# Substitutions in a nanobody against a GDSL family lipolytic protein

The target is a G-D-S-L family lipolytic protein from a Bacteroidales bacterium. Its site combines helical surface with neighboring loops, and the binder is a 118-residue nanobody.

Target: MNKSTSFFLAVLAFFLFSPSNGQKPTYNLDIVYIGNSITQGVQLDNPDENAPPAFATKYIRTLQGVESARFLNRGKSGYTTVNFLPTPDGELSKAISAVKEFHTDNSRLLVFSIMLGTNDSAEEGPKGSPLYPEEYHFNIKAITDKLLLEFPGCKVIYQQPIWYSPTTYNRSRYLKAGLERLQSYFPELKTLVTEYALSNPGEVLMGDTTAFDYFRENYLTDLIPESGNAGTFYLHPNRKGAEVLGRFWANGIFEALSTLQ

Starting nanobody: QVQLVESGGGLVQPGGSLRLSCVASGFTKSVLQVNWFRQAPGKEREFVAGVLIVDGLTYYADSVKGRFTVSRDDAKNTVYLQMNSLKPEDTGVYYCKRFDLYTGLSLWGQGTQVTVSS

All complexes here are models, so every binding outcome is a prediction and nothing is measured. Numbering runs sequentially along each chain, without an antibody scheme.

## Round 1: Asn35→Leu/Leu101→Ser

Binder Asn35 in CDR1 hydrogen-bonds to target Glu135, while Leu101 in CDR3 grazes target Lys127. Here the pair sharply lowers predicted binding, and the starting sequence remains the working design. No reliable pose emerges. Leucine cannot hydrogen-bond to Glu135, a plausible cost, though Ser101 may contribute.

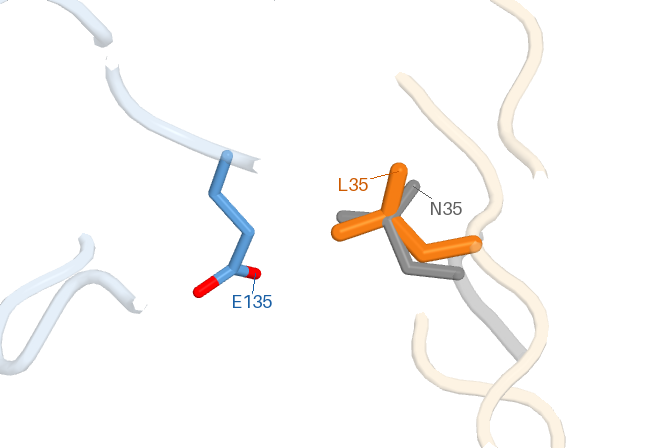
Asn35→Leu beside Glu135, with the old side chain gray, the new one orange and target residues blue. Only one of the repeated predictions is pictured each time, with dashes for its possible hydrogen bonds; some don't hold up in repeat predictions, and the text doesn't count them.

## Round 2: Leu32→Asp

Leu32 in CDR1 brushes target Val82 and Thr87. Assuming the binder acquires Asp32, the complex is predicted to be less stable, so leucine stays. Aspartate finds no lasting partner, though losing such faint contacts hardly explains the drop.

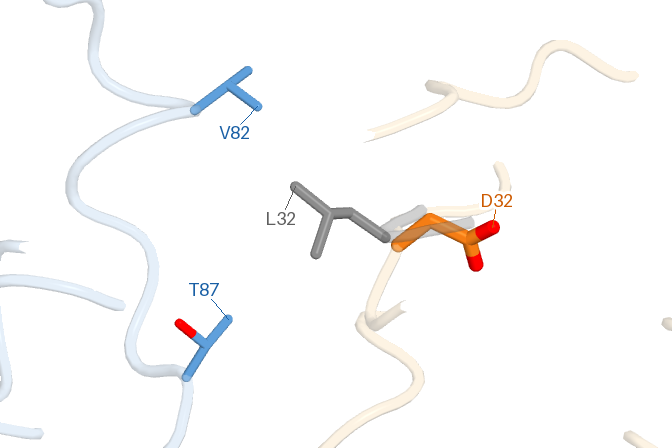
Leu32→Asp with target Val82 and Thr87.

## Round 3: Tyr59→Arg/Leu101→Phe

Tyr59 in CDR2 rests against target Phe138, and Leu101 skims Lys127. Once both substitutions are introduced, the modeled interaction weakens, and neither is kept.

Arg59 still meets Phe138 and hydrogen-bonds to target His137, while Phe101 lies against Thr87. The added contacts may not make up for lost aromatic packing at 59, but neither change is isolated.

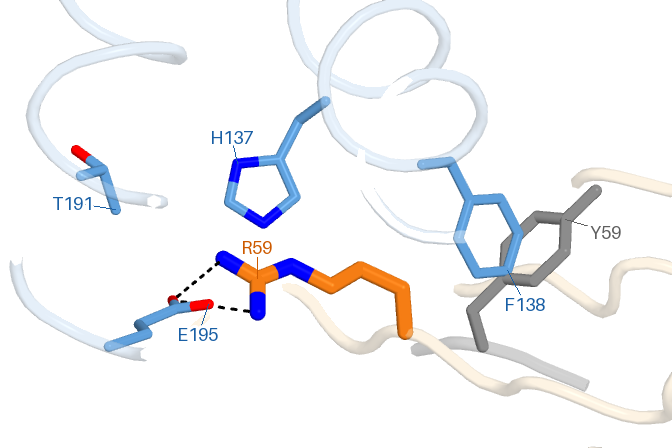
Tyr59→Arg with target His137, Phe138, Thr191 and Glu195.

## Round 4: Leu32→Glu/Ser106→Thr

Leu32 lightly touches target Val82 and Thr87, as CDR3's Ser106 does Gly128 and Ser129. So here's the deal with this variant: it is predicted to bind about the same, and is set aside.

Glu32 has no stable contact, Thr106 grazes Gly128, and binder Val31 now meets Thr87. Negative charge alone seems not to explain round 2, unless Thr106 compensates here.

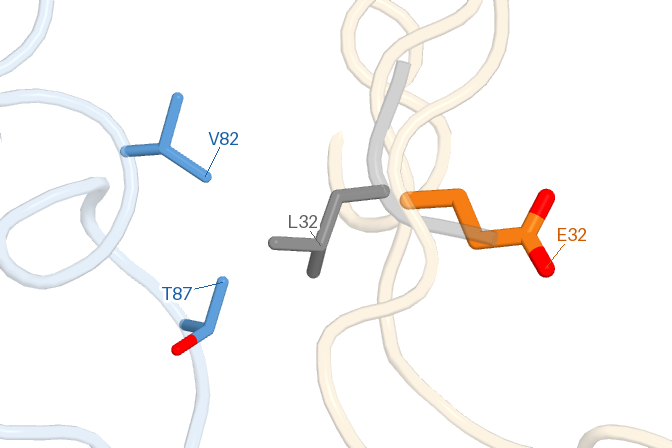
Leu32→Glu with target Val82 and Thr87.

## Round 5: Leu101→Tyr

Leu101 only just reaches target Lys127. The Tyr101 variant's predicted affinity is maintained, and the working design is unchanged. Tyr101 makes a backbone hydrogen bond to Lys127, but the ring apparently adds little.

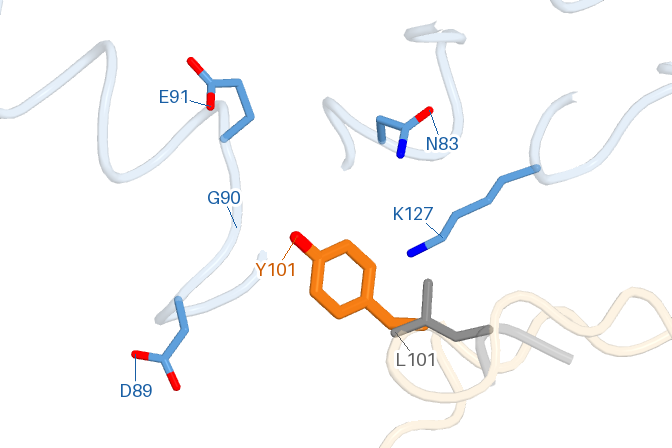
Leu101→Tyr with target Asn83, Asp89, Gly90, Glu91 and Lys127.

## Round 6: Asn35→His/Tyr59→Arg

Asn35 bonds to target Glu135, and Tyr59 leans on Phe138. Here the two substitutions lower predicted binding and are dropped.

His35 keeps the hydrogen bond, and Arg59 adds a salt bridge to target Glu188. However, binder Lys97 loses its packing against Glu135, perhaps crowded by histidine. Arg59 has now appeared in two weaker pairs, which is suggestive but inconclusive.

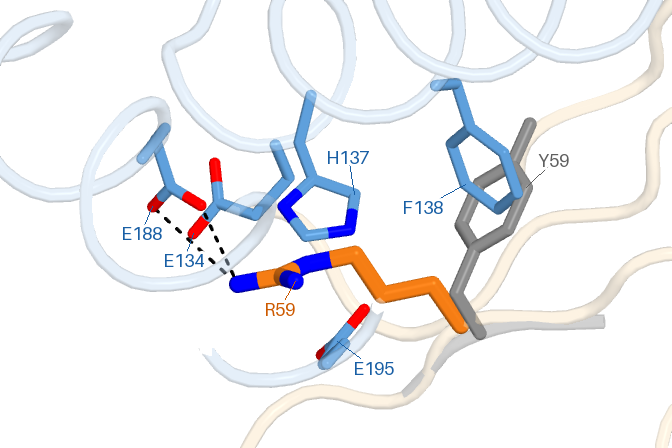
Tyr59→Arg with target Glu134, His137, Phe138, Glu188 and Glu195, the old binder overlaid on the new pose.

## Round 7: Leu57→Phe/Phe99→Trp

Leu57 in CDR2 brushes target Ala142, and Phe99 in CDR3 nestles against Val82, Lys127 and Gly128. With both rings introduced, the complex is expected to be less stable, so the originals stay.

Phe57 meets target Lys141, while Trp99 retains Val82 and Gly128 but loses Lys127. The indole may fit this spot poorly, although Phe57 could be responsible.

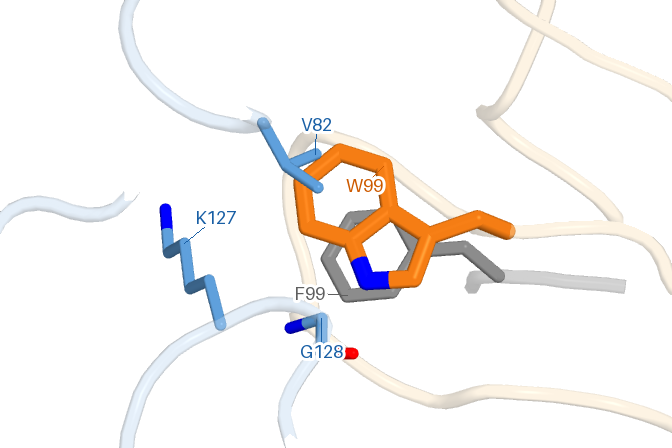
Phe99→Trp with target Val82, Lys127 and Gly128.

## Round 8: Leu52→Phe

Leu52 in CDR2 sits against target Pro86. Once Phe52 is introduced, the predicted interaction weakens greatly, and the substitution is discarded. The model cannot place the binder with confidence, possibly because the rigid ring is too bulky beside this loop.

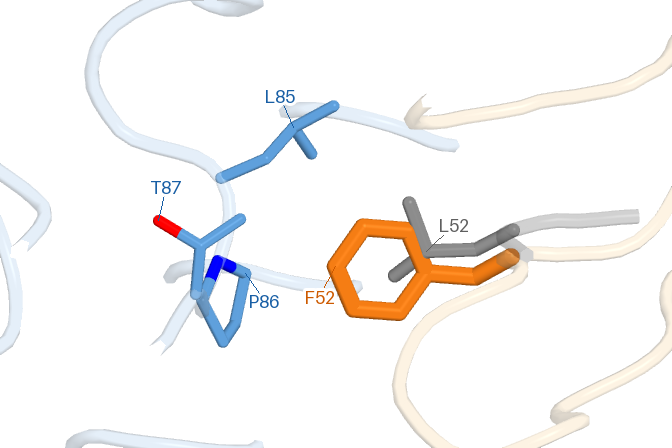
Leu52→Phe with target Leu85, Pro86 and Thr87.

## Round 9: Leu52→Ile/Leu105→Asp

Leu52 contacts target Pro86, whereas Leu105 in CDR3 has no consistent partner. So here's the deal with this pair: it is predicted to bind better, and it becomes the working design.

Ile52 packs against Leu85, and Asp105 stays unpaired. Elsewhere, binder Leu57 settles on Ala142, Phe99 reaches Leu131, and Gly104 forms a backbone hydrogen bond with Gly128. The loops may be better seated, but the credit cannot be divided.

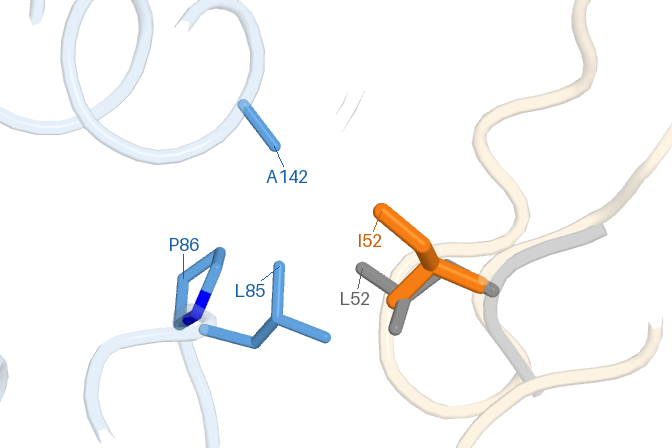
Leu52→Ile with target Leu85, Pro86 and Ala142.

## Round 10: Gly104→Leu

Gly104 in CDR3 holds target Gly128 through its backbone alone. The Leu104 variant's predicted affinity increases, and it is carried forward.

Leucine packs against Val82, Asn83 and Lys127, and binder Asp105 now forms a salt bridge with Lys127. The new side chain probably fills empty space and steadies the loop so that the charges can meet.

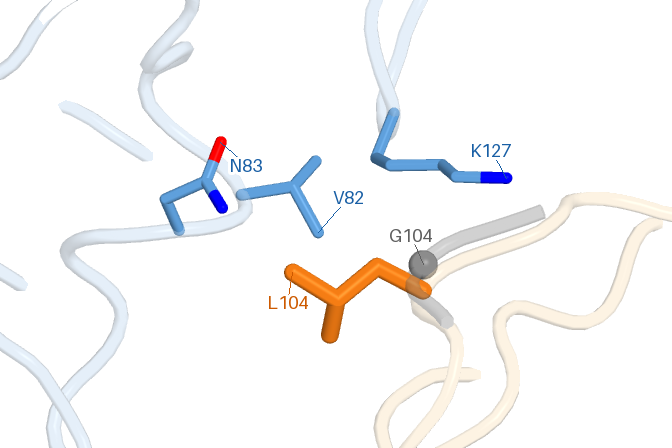
Gly104→Leu with target Val82, Asn83 and Lys127.

## Round 11: Leu57→Arg

Leu57 now rests on target Ala142. Here arginine keeps predicted binding steady and is not adopted. It preserves that contact and adds a salt bridge to Asp145, whose benefit may be offset by the cost of shedding water.

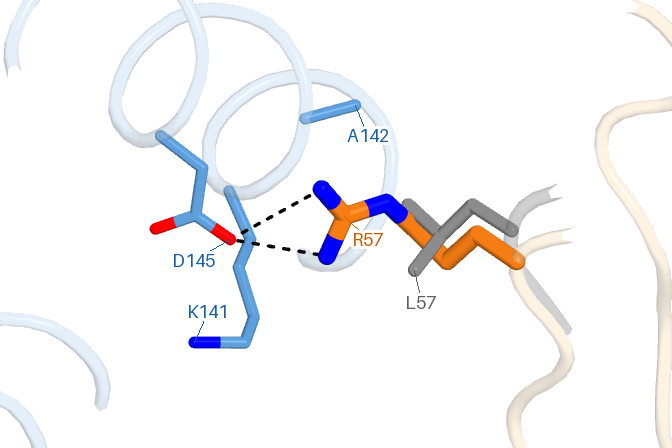
Leu57→Arg with target Lys141, Ala142 and Asp145.

## Round 12: Asp55→Ile

Asp55 in CDR2 skims target Pro86. Assuming the binder acquires Ile55, the complex is predicted to be more stable, so it joins the working design. Isoleucine packs against Pro86, whose nonpolar ring likely suits a hydrocarbon better than a carboxylate.

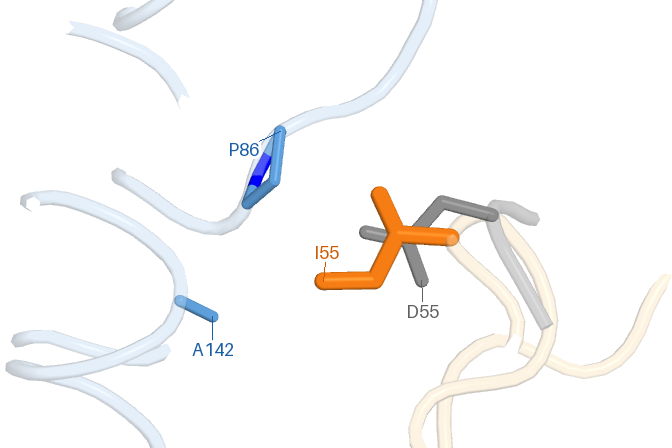
Asp55→Ile with target Pro86 and Ala142.

## Round 13: Ser30→Asn

Ser30 in CDR1 makes no sustained contact with the target. Once Asn30 is introduced, the modeled interaction persists essentially unaltered, and serine stays. Asparagine finds no partner either, which probably explains the indifference.

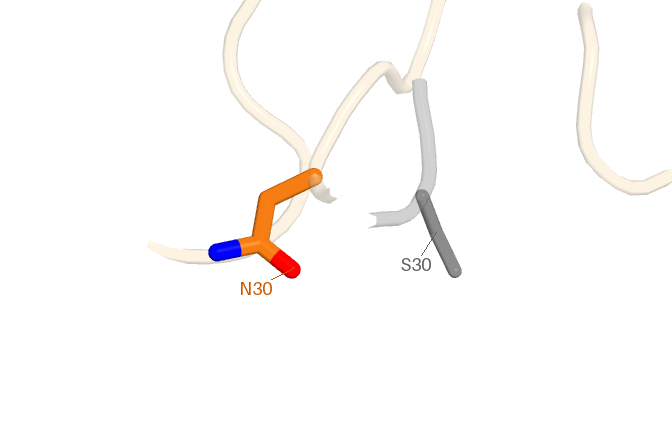
Ser30→Asn, with no target residue near enough to draw.

## Round 14: Leu104→Gly

Leu104 lies against target Val82, Asn83 and Lys127. So here's the deal with restoring glycine: the variant is predicted to bind far worse, and leucine is retained.

Gly104 only brushes Pro126, Lys127 and Gly128, and the Asp105 salt bridge disappears. This mirrors round 10, suggesting that Leu104 both packs and positions its neighbor.

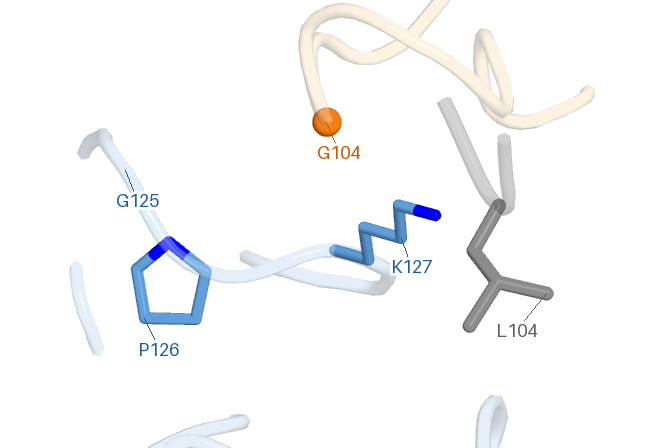
Leu104→Gly with target Gly125, Pro126 and Lys127, the old binder overlaid on the new pose.

## What this target wants

The best design carries Leu52→Ile/Asp55→Ile/Gly104→Leu/Leu105→Asp. It is predicted to bind far better than the start, with a confidently modeled interface.

Final nanobody: QVQLVESGGGLVQPGGSLRLSCVASGFTKSVLQVNWFRQAPGKEREFVAGVIIVIGLTYYADSVKGRFTVSRDDAKNTVYLQMNSLKPEDTGVYYCKRFDLYTLDSLWGQGTQVTVSS

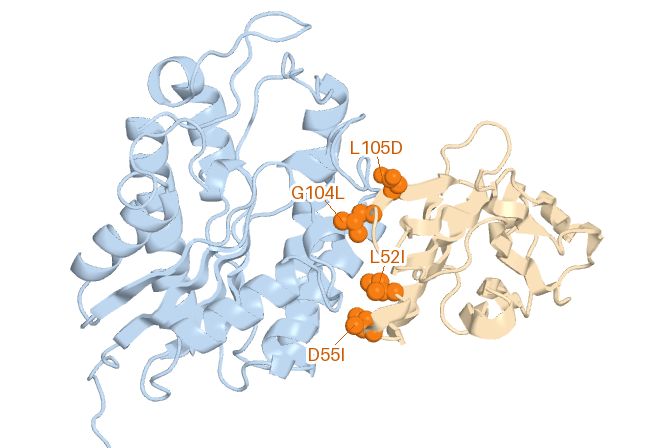
The final complex, with the target pale blue, the binder pale orange and side chains that differ from the start as orange spheres.

The predictions favor keeping the polar core, where binder Asn35 and Lys97 hold target Glu135 and Gln33 bonds to Asn139. Aromatics surround it: framework Phe37 and Trp108 on target Tyr132, Phe47 and Tyr59 on Phe138, and Phe99 on Val82, Gly128 and Leu131. Most of these are supported by contacts alone, and none is varied singly.

The clearest predicted gains come from aliphatic side chains against the target's loops: Ile55 on Pro86, and Leu104 on Val82, Asn83 and Lys127, with Asp105 alongside to pair with that lysine. Position 52 seems to prefer an aliphatic residue too, although Ile52 is not among the final model's steady contacts. Positions 30, 57 and 101 tolerate some change.

The models argue against Phe52, Gly104 and aspartate at 32 or 55, and more tentatively against Arg59, Trp99 or replacing Asn35. An extra hydrogen bond or salt bridge does not by itself promise a predicted gain.